# Sequential Redesign of a Minibinder Against a Tetratricopeptide Repeat Protein

The target was a tetratricopeptide repeat protein from *Synechocystis*.

Target sequence: MKDYKGAISDFSSAIVTNSQSAVAYNFRGLAKSYLGEHKSAIVDFSKAIAIESSDFAIYNSIGIAEHCLKQYIGAIGDYDKAIEINSQFAITYNRRGVAKHYLGDYKGAIADYNKALQVNPDYTEAKENKAVTESKIGRQWRFW

Starting binder, 90 residues: EEEEEEEEEEEEEEKKQNSIIFKALLKFLEAVHKKDTNKKIKKKVKKLIKFVKKNPGSDLEEVGKIIDNKQFEILVEDLEEEEKEEEEEE

A model of the two together, with the target as the first chain:
Amino acid sequence: MKDYKGAISDFSSAIVTNSQSAVAYNFRGLAKSYLGEHKSAIVDFSKAIAIESSDFAIYNSIGIAEHCLKQYIGAIGDYDKAIEINSQFAITYNRRGVAKHYLGDYKGAIADYNKALQVNPDYTEAKENKAVTESKIGRQWRFW
Amino acid sequence: EEEEEEEEEEEEEEKKQNSIIFKALLKFLEAVHKKDTNKKIKKKVKKLIKFVKKNPGSDLEEVGKIIDNKQFEILVEDLEEEEKEEEEEE
Repeated sequence: MKDYKGAISDFSSAIVTNSQSAVAYNFRGLAKSYLGEHKSAIVDFSKAIAIESSDFAIYNSIGIAEHCLKQYIGAIGDYDKAIEINSQFAITYNRRGVAKHYLGDYKGAIADYNKALQVNPDYTEAKENKAVTESKIGRQWRFW
Repeated sequence: EEEEEEEEEEEEEEKKQNSIIFKALLKFLEAVHKKDTNKKIKKKVKKLIKFVKKNPGSDLEEVGKIIDNKQFEILVEDLEEEEKEEEEEE
């Protein structure tokens, strides 16, 4: 925990001297995410994107921070941006499905889990998430 | 002449800044490694730490992108474990 604060301090010092480091902003945001400081993390990720807009992983990191703040509509929007940049990253589809699950859009969540499995058939977490979401709607249509 | 000295000072300052960022990155990754109890995730983080140590002072943008992709995968795996624990408690 204190090690994250030390890393944040060092990244902050680097940013004061050179405010154009997407790497410094992005990893300061990640360290803040590990501390649970999600609002502050999003600010840092947004700065990183302003410098380096083609890195889909940063949009995903924003989406995770928004998910932790229970801002699921915003998380879906940022996962949409990540998918626009890289449509072959199964993890993003799985995370968008989880956000839809928490909004109660179970059908939309299952469609995203299926897309994650289409990209990576061995994605165990997407299979498990799909099963959990199917149990919430009270029906299992695997044999019909 | 004076311009050449200013350019050399800027280049040296940039290299110093990159070194500071690399040290901060190692500190962050070591914190993630110490926090995480999942052996699979700890192994991935250890590989990232080795990668950073082998590339001190390398092109920060290039190294950073490689680390960012792998670190995001680790972040998601950590979050997925927390979500599973919360559901089991409910």

Structures and binding outcomes alike were computed from models, and none has been tested by experiment.

## Round 1: Q17E, I67L, F72E and L79V

Each round's substitutions were made together on the best design so far, here the starting design. On the binder's first helix, Gln17 packed on target Thr17. On its third, Ile67 met target Phe27, Phe72 lay among target Asn60, Ile64, Phe89 and Ile91, and Leu79 touched target Ile64 and Arg95. Carrying all four substitutions, the binder was probably a far weaker one than the best design so far, which was kept. The pose shifted, and Glu72 exchanged its old contacts for a salt bridge with target Arg95. A likely reason is that a charged side chain was a poor replacement for an aromatic ring on a largely nonpolar patch.

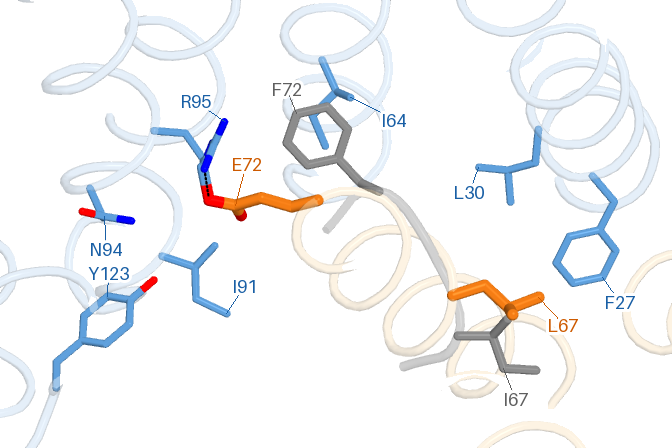
Close-up of F72E and I67L (old side chains gray, new ones orange, target residues blue), with the old binder laid onto the new pose and target Phe27, Leu30, Ile64, Ile91, Asn94, Arg95 and Tyr123 drawn. Each close-up shows one of several predicted models, with close polar atoms joined by dashes; the text counts only contacts that most of the models share.

## Round 2: I21W, F28W, K35V and E73S

Binder Phe28 sat among target Tyr4, Phe27, Leu30, Ala31 and Tyr34. Nearby on the first helix, Ile21 lightly touched target Phe11, Ala14, Ser21, Val23 and Ala24, and Lys35 grazed target Tyr4 and Tyr34. On the third helix, Glu73 packed on target Ile91. With the best design so far as reference, the variant was predicted to be much worse, and it was dropped. The model could not place it reliably, so its new contacts are unknown. Two added tryptophans may have been too bulky for the space available.

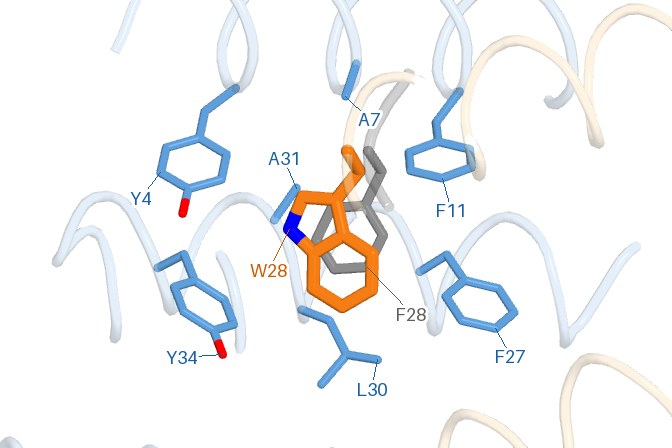
Close-up of F28W, with target Tyr4, Ala7, Phe11, Phe27, Leu30, Ala31 and Tyr34 drawn.

## Round 3: N69E, F72L, L79P and K84R

All four positions lie on the binder's third helix. Asn69 made slight contact with target Phe56 and Ala57, Phe72 and Leu79 packed as in the starting design, and Lys84 formed a salt bridge with target Glu128. Binding was evaluated for the set, which was predicted to hurt it, so the best design so far stood. Leu72 kept target Asn60 and Phe89 but lost Ile64 and Ile91, while Pro79 and Arg84 held no steady contact. Proline tends to disrupt helices, which may have contributed.

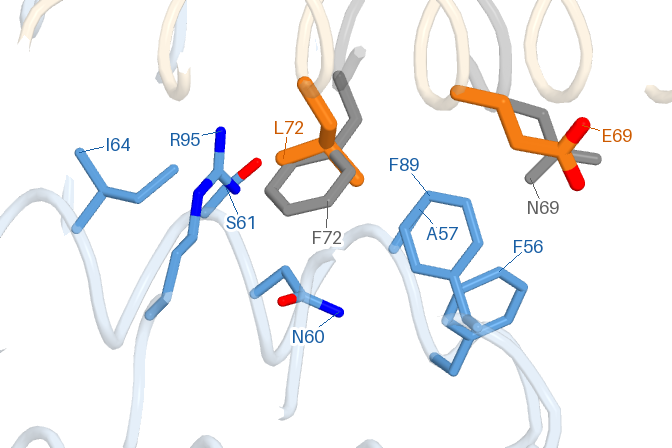
Close-up of F72L and N69E, with target Phe56, Ala57, Asn60, Ser61, Ile64, Phe89 and Arg95 drawn.

## Round 4: E13T, Q17M and V76W

Binder Glu13 had no steady contact, Gln17 packed on target Thr17, and Val76, on the third helix, packed on target Ile64, Ile91 and Arg95. Set against the best design so far, the triple variant was expected to bind far more weakly, and it was not carried forward. The pose moved: Trp76 now met target His67, Arg95 and Val98, having left both isoleucines, and Met17 packed on target Asn18. Trp76 was probably too large for the place valine had filled.

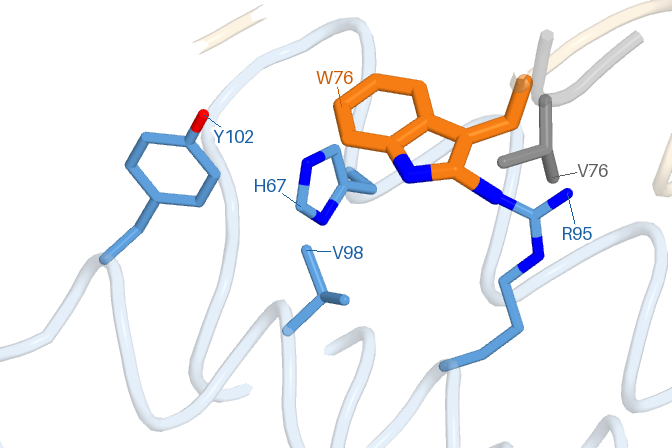
Close-up of V76W, with the old binder laid onto the new pose and target His67, Arg95, Val98 and Tyr102 drawn.

## Round 5: I20L, A24G and D78Q

On the first helix, binder Ile20 brushed target Ala14 and Ala24 packed on target Asp10 and Phe11. On the third, Asp78 hydrogen-bonded to target Tyr34. For these substitutions on the target, the prediction was an improvement, and the variant became the best design so far. Leu20 packed on target Ser13 and Ala14, the backbone of Gly24 hydrogen-bonded to target Asp10, and Gln78 kept its bond to Tyr34 while also packing on it. Glycine's lack of a side chain may have allowed a closer approach, though the three effects cannot be separated.

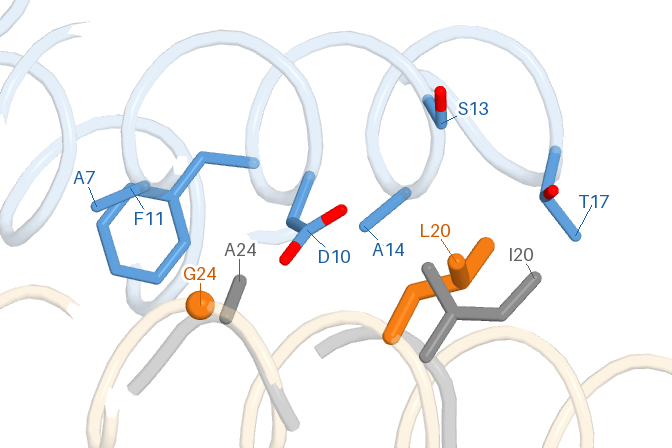
Close-up of A24G and I20L, with target Ala7, Asp10, Phe11, Ser13, Ala14 and Thr17 drawn.

## Round 6: Q17M, G24V and K65R

In the new best design so far, the side chain of binder Gln17 hydrogen-bonded to the backbone of target Ala14 and Asn18 and packed on Thr17. Gly24 kept its backbone bond to target Asp10, and Lys65, on the third helix, skirted target Glu52, Ser54 and Asp55. Against that design, the variant likely lost on binding by a wide margin and was discarded. No dependable placement emerged, so the contacts cannot explain the result. Valine's bulk at position 24 is one plausible cause.

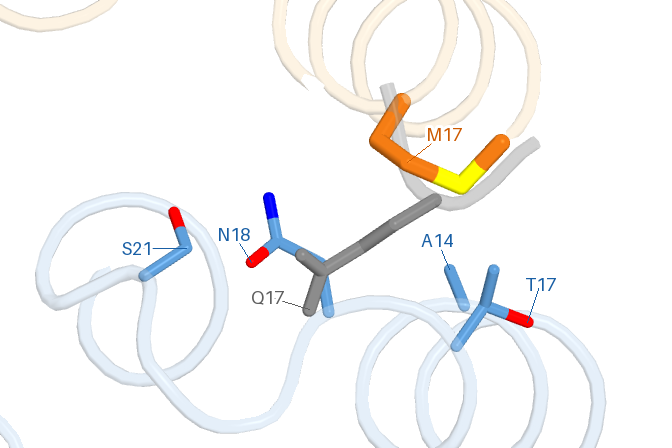
Close-up of Q17M, with target Ala14, Thr17, Asn18 and Ser21 drawn.

## Round 7: L25R, F28Y, E83R and E87P

Binder Leu25 packed on target Phe11 and Phe27, and Phe28 on target Tyr4, Leu30, Ala31 and Tyr34. On the third helix, Glu83 hydrogen-bonded to target His67 and formed a salt bridge with Arg95, while Glu87 grazed Val132. Carrying these substitutions, the binder was probably much weaker than the best design so far, which remained in place. Arg25 and Tyr28 stayed near the same residues, but Arg83 turned to target Val98 and Asn129. Reversing the charge at position 83 removed the salt bridge with Arg95, a likely part of the loss.

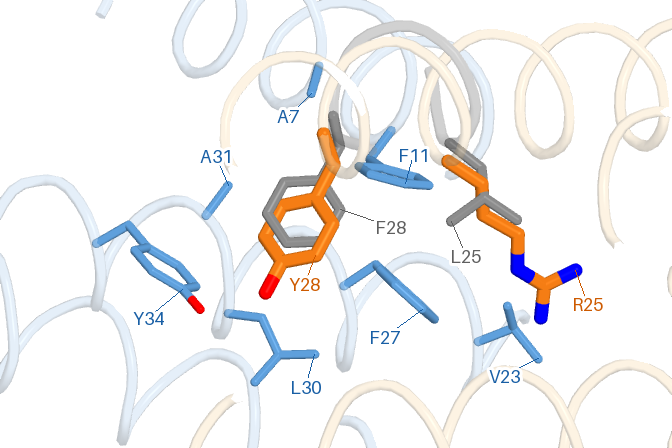
Close-up of F28Y and L25R, with target Ala7, Phe11, Val23, Phe27, Leu30, Ala31 and Tyr34 drawn.

## Round 8: K27L, F28L, V32A and K84L

Binder Lys27 packed on target Gly6 and Ala7 and formed a salt bridge with Asp10. Phe28 kept its aromatic neighbors, Val32 packed on target Tyr4 and Tyr34, and Lys84, on the third helix, made salt bridges with target Glu125 and Glu128. With the best design so far as reference, the variant was predicted to be far worse, and it went no further. Leu27 still touched Gly6 and Ala7, Leu28 lost Leu30, Ala32 lost Tyr4, and Leu84 touched nothing steadily. Replacing two lysines that faced acidic residues probably cost favorable charge pairing.

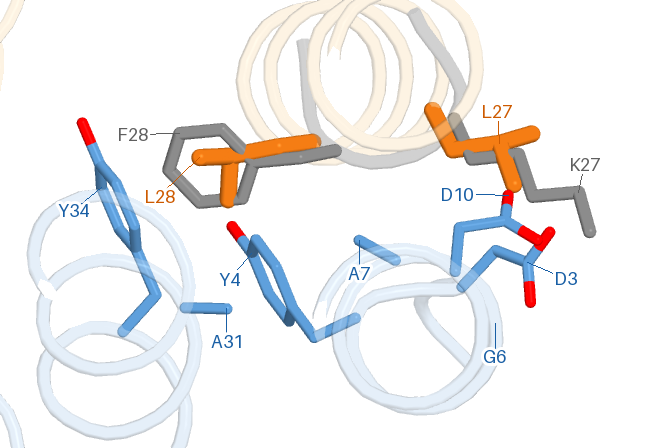
Close-up of F28L and K27L, with target Asp3, Tyr4, Gly6, Ala7, Asp10, Ala31 and Tyr34 drawn.

## Round 9: L25Y, V32F and Q78I

Binder Leu25 packed on target Phe11 and Phe27, Val32 on Tyr4 and Tyr34, and Gln78 both packed on and hydrogen-bonded to Tyr34. Binding was evaluated for this trio, which was predicted to hurt it badly; the best design so far was unchanged. Tyr25 kept both phenylalanines, Phe32 lost Tyr4, and Ile78 packed on Tyr34 without the hydrogen bond. Isoleucine's side chain cannot form such a bond, which may account for some of the loss.

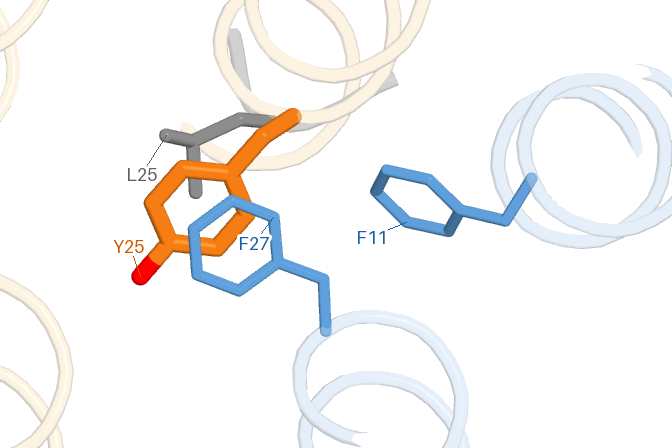
Close-up of L25Y, with target Phe11 and Phe27 drawn.

## Round 10: Q17W, L20N, A31V and F72W

On the first helix, binder Gln17 bonded to the backbone of target Ala14 and Asn18, Leu20 packed on Ser13 and Ala14, and Ala31 on Asp3 and Tyr4. On the third, Phe72 still lay among target Asn60, Ile64, Phe89 and Ile91. Set against the best design so far, the variant was expected to bind much more weakly, and it was rejected. Yet Trp72 gained target Ser61 and Arg95 and a hydrogen bond to the backbone of Asn60, and Trp17 gained Ser21. More contacts did not mean a better prediction; crowding by the two tryptophans is a possible reason.

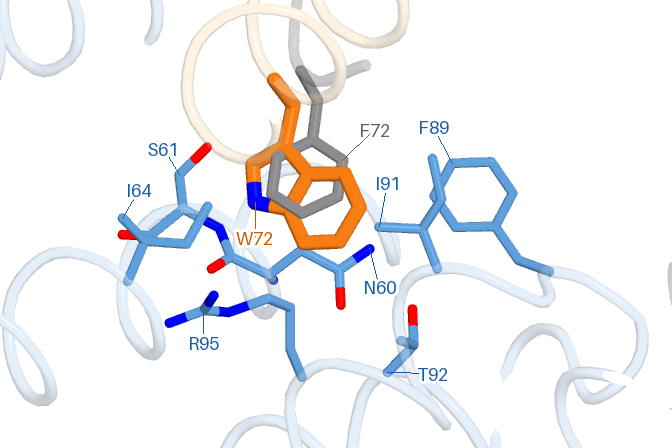
Close-up of F72W, with target Asn60, Ser61, Ile64, Phe89, Ile91, Thr92 and Arg95 drawn.

## Round 11: E13V, A31K and K34E

These positions are all on the binder's first helix. Glu13 packed on target Thr17, Ala31 on Asp3 and Tyr4, and Lys34 skimmed Asp3. For this set on the target, the prediction was a wash, so the best design so far was retained. Lys31 packed on the same two residues, Val13 held only lightly to Thr17 and Asn18, and Glu34 placed a like charge near Asp3. The positive charge of Lys31 may have offset that repulsion.

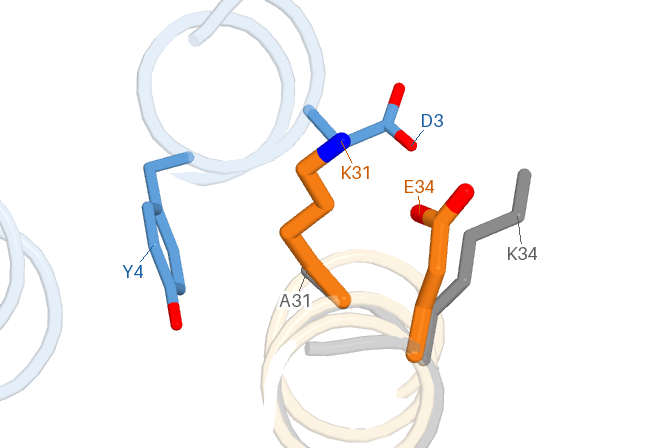
Close-up of A31K and K34E, with target Asp3 and Tyr4 drawn.

## Round 12: E13L, K27W and E73D

Binder Glu13 packed on target Thr17, Lys27 paired with Asp10 beside Gly6 and Ala7, and Glu73, on the third helix, packed on Ile91. Against the best design so far, the variant likely lost on binding, and heavily, so it was set aside. The pose shifted, Trp27 touched only Gly6 and Ala7, and Asp73 had no steady contact. Tryptophan carries no charge to pair with Asp10, a probable contribution to the loss.

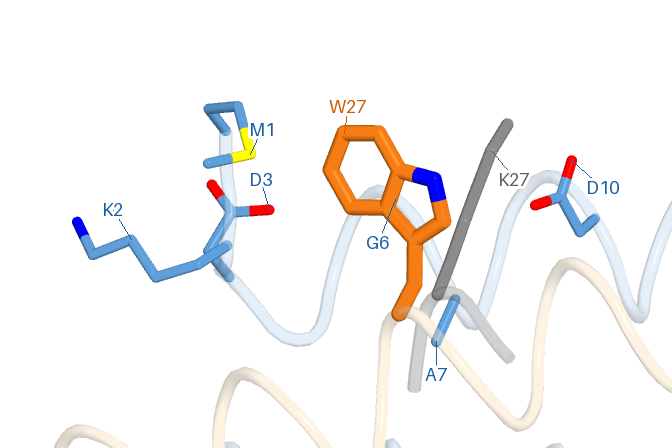
Close-up of K27W, with target Met1, Lys2, Asp3, Gly6, Ala7 and Asp10 drawn.

## Round 13: L25F, N69D, E73D and E86Q

Binder Leu25 packed on target Phe11 and Phe27. On the third helix, Asn69 lightly touched Phe56 and Ala57, Glu73 packed on Ile91, and Glu86 grazed Tyr102. Carrying the four substitutions, the binder was probably weaker than the best design so far, which was kept. Phe25 met the same two phenylalanines, but Asp73 scarcely reached Ile91, and the contact of residue 86 vanished. Aspartate is shorter than glutamate, which fits the weakened contact at position 73.

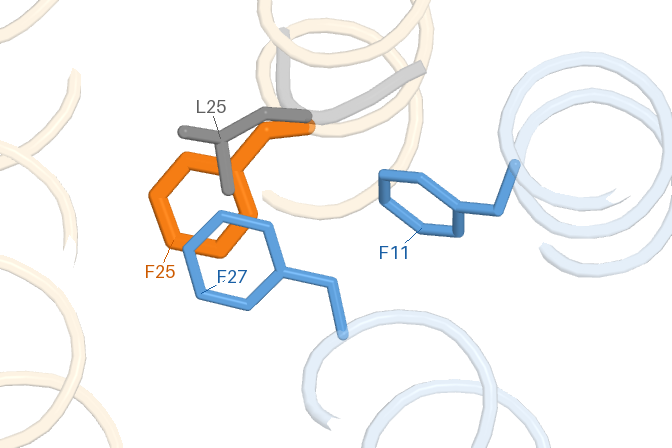
Close-up of L25F, with target Phe11 and Phe27 drawn.

## Round 14: E13D, F72R and E80D

Binder Glu13 packed on target Thr17, Phe72 on Asn60, Ile64, Phe89 and Ile91, and Glu80 hydrogen-bonded to Asn94 and Tyr123 despite the like charge of nearby Glu125. With the best design so far as reference, the variant was predicted to be worse, and it was not adopted. Arg72 hydrogen-bonded to Ser61 and to the backbone of Ala57 but left Ile64, Phe89 and Ile91; Asp80 lost its contacts. The new polar bonds probably did not repay the lost nonpolar packing.

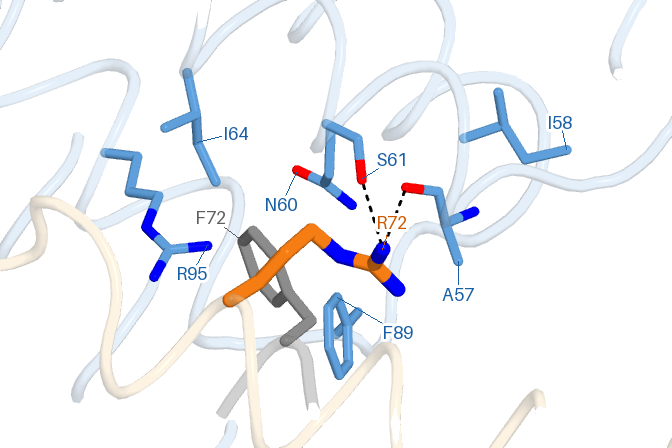
Close-up of F72R, with target Ala57, Ile58, Asn60, Ser61, Ile64, Phe89 and Arg95 drawn.

## Round 15: G24Y, K35L and Q78Y

The backbone of binder Gly24 hydrogen-bonded to target Asp10, Lys35 grazed Tyr4, and Gln78 packed on and hydrogen-bonded to Tyr34. Binding was evaluated for the three together, which were predicted to hurt it severely, leaving the best design so far in place. The modeled arrangement was too uncertain to read any new contacts. A large tyrosine where glycine had lain against the target is a plausible source of trouble.

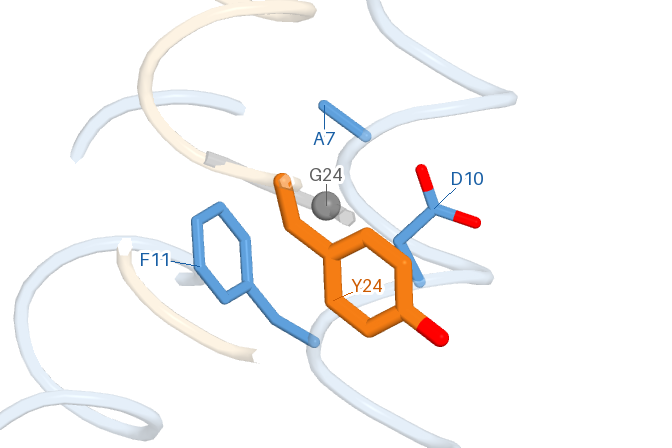
Close-up of G24Y, with target Ala7, Asp10 and Phe11 drawn.

## Round 16: G24A, V32P, E80S and E83A

Binder Gly24 held target Asp10 through its backbone, and Val32 packed on Tyr4 and Tyr34. On the third helix, Glu80 bonded to Asn94 and Tyr123, and Glu83 to His67 and Arg95. Set against the best design so far, the variant was expected to bind far more weakly, and it was abandoned. Again the model gave no trustworthy placement. Proline within the first helix may have disturbed its fold, but the share of each substitution is unknown.

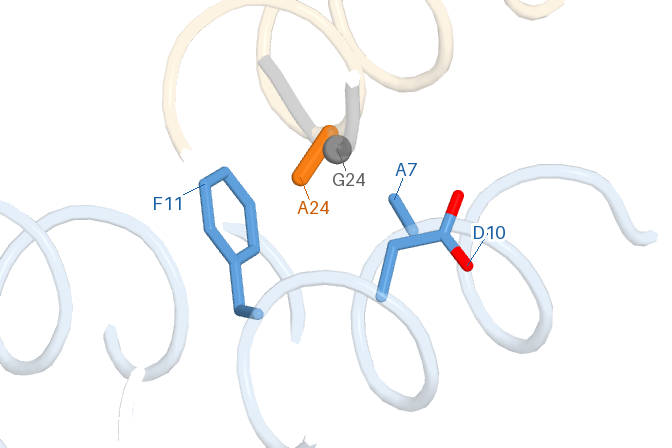
Close-up of G24A, with target Ala7, Asp10 and Phe11 drawn.

## Round 17: L20F, K34R, D68T and L75V

Binder Leu20 packed on target Ser13 and Ala14, and Lys34 skimmed Asp3. On the third helix, Asp68 hydrogen-bonded to Asn26 near the like charge of Asp55, and Leu75 packed on Tyr34 and Ile64. For these substitutions on the target, the prediction was a wash, and the best design so far was retained. Phe20 and Val75 kept their predecessors' contacts, Thr68 kept the bond to Asn26, and Arg34 gained a salt bridge with Asp3. The near-unchanged contacts fit the near-unchanged prediction.

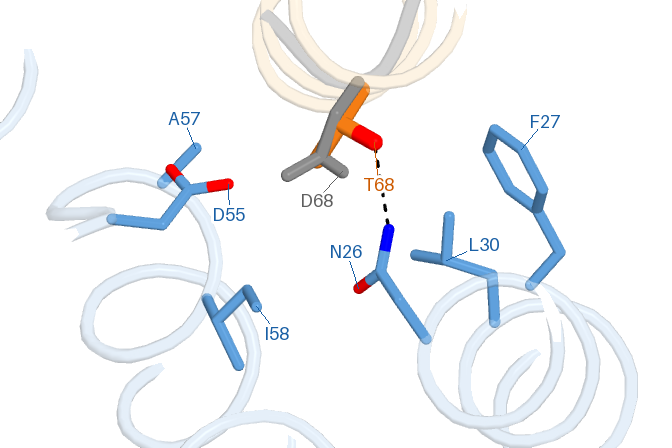
Close-up of D68T, with target Asn26, Phe27, Leu30, Asp55, Ala57 and Ile58 drawn.

## Round 18: Q17S, L25I, N69T and F72V

Binder Gln17 bonded to the backbone of target Ala14 and Asn18, Leu25 packed on Phe11 and Phe27, Asn69 brushed Phe56 and Ala57, and Phe72 lay among Asn60, Ile64, Phe89 and Ile91. Against the best design so far, the variant likely won on binding, and it replaced that design. Ser17 kept the bond to the backbone of Ala14, Ile25 kept both phenylalanines, Thr69 packed on Phe56 and Phe89, and Val72 met Ala57, Asn60 and Phe89. Some contacts were lost as others formed, so they do not show which substitution mattered.

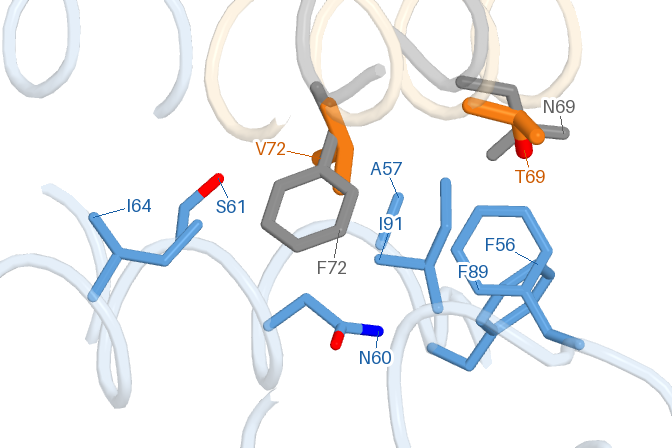
Close-up of F72V and N69T, with target Phe56, Ala57, Asn60, Ser61, Ile64, Phe89 and Ile91 drawn.

## Round 19: F28Y, D68L, T69F and V76L

Binder Phe28 packed on target Tyr4, Phe27, Leu30, Ala31 and Tyr34. On the third helix, Asp68 hydrogen-bonded to Asn26, Thr69 packed on Phe56 and Phe89, and Val76 on Ile64, Ile91 and Arg95. Carrying these substitutions, the binder was probably weaker than the best design so far, which was left unchanged. Tyr28 and Phe69 kept the same neighbors, Leu76 added Phe89, and Leu68 packed on Asn26, Phe27 and Ala57. Leucine could not replace the hydrogen bond of Asp68, a possible reason for the loss.

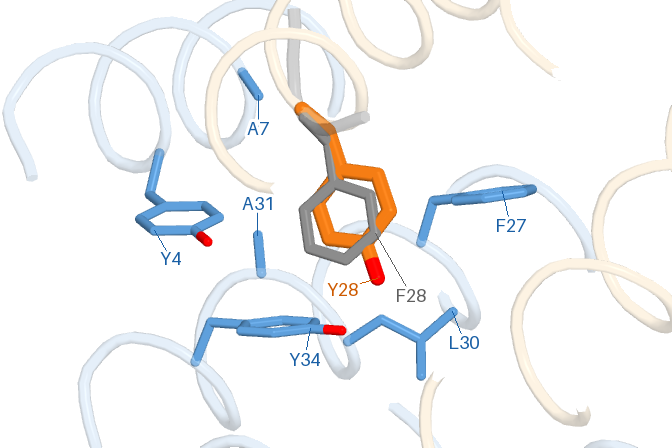
Close-up of F28Y, with target Tyr4, Ala7, Phe27, Leu30, Ala31 and Tyr34 drawn.

## The best design overall

The variant from Round 18 was the overall best, and it was predicted to bind far better than the starting design. It combined Q17S, I20L, A24G, L25I, N69T, F72V and D78Q.

Final binder: EEEEEEEEEEEEEEKKSNSLIFKGILKFLEAVHKKDTNKKIKKKVKKLIKFVKKNPGSDLEEVGKIIDTKQVEILVEQLEEEEKEEEEEE

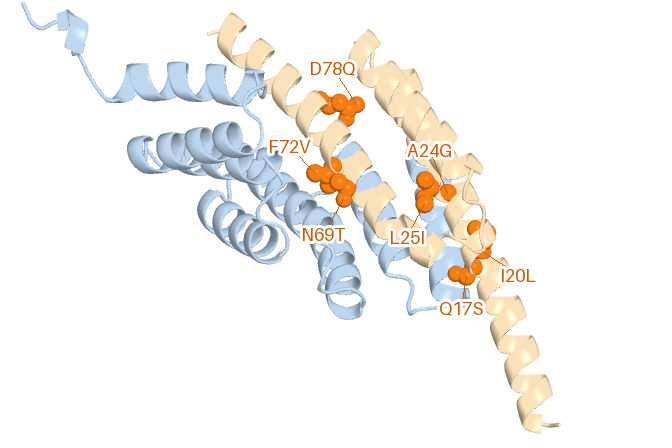
The whole final complex, with the target pale blue, the binder pale orange, and the side chains that differ from the start shown as orange spheres.

## What this target wants from a binder

The predictions favor a binder whose first and third helices carry nonpolar side chains of moderate size, framed by well-placed charges. On the first helix, Ile25 and Phe28 covered target Phe11, Phe27 and the surface around Tyr34. Arginine, tyrosine and phenylalanine at position 25, and tryptophan, tyrosine and leucine at position 28, appeared only in losing sets. Val32 is best kept, and position 20 accepted leucine or, in a neutral set, phenylalanine. Position 24 favors glycine: alanine, valine and tyrosine there all accompanied large predicted losses.

On the third helix, Val72 and Val76 suited the patch around target Ile64, Phe89 and Ile91. Charged residues and tryptophan at position 72 came with losses, as did leucine, though always in company. Thr69 was favored over the acidic residues and phenylalanine tried there.

Charge and hydrogen bonding matter at the edges. The predictions favor Lys27 facing target Asp10, Lys84 facing Glu125 and Glu128, Glu83 facing Arg95, and Gln78 bonding to Tyr34. Position 34 tolerated either charge, each time within a neutral set. Position 68 tolerated threonine, which kept the bond to target Asn26.

What to avoid, on these predictions, is bulk against the close contact at position 24, tryptophan in the packed positions, proline within the helices, and the loss of charges that pair with the target. Because substitutions were always made in groups, these remain tendencies rather than proven effects of single residues.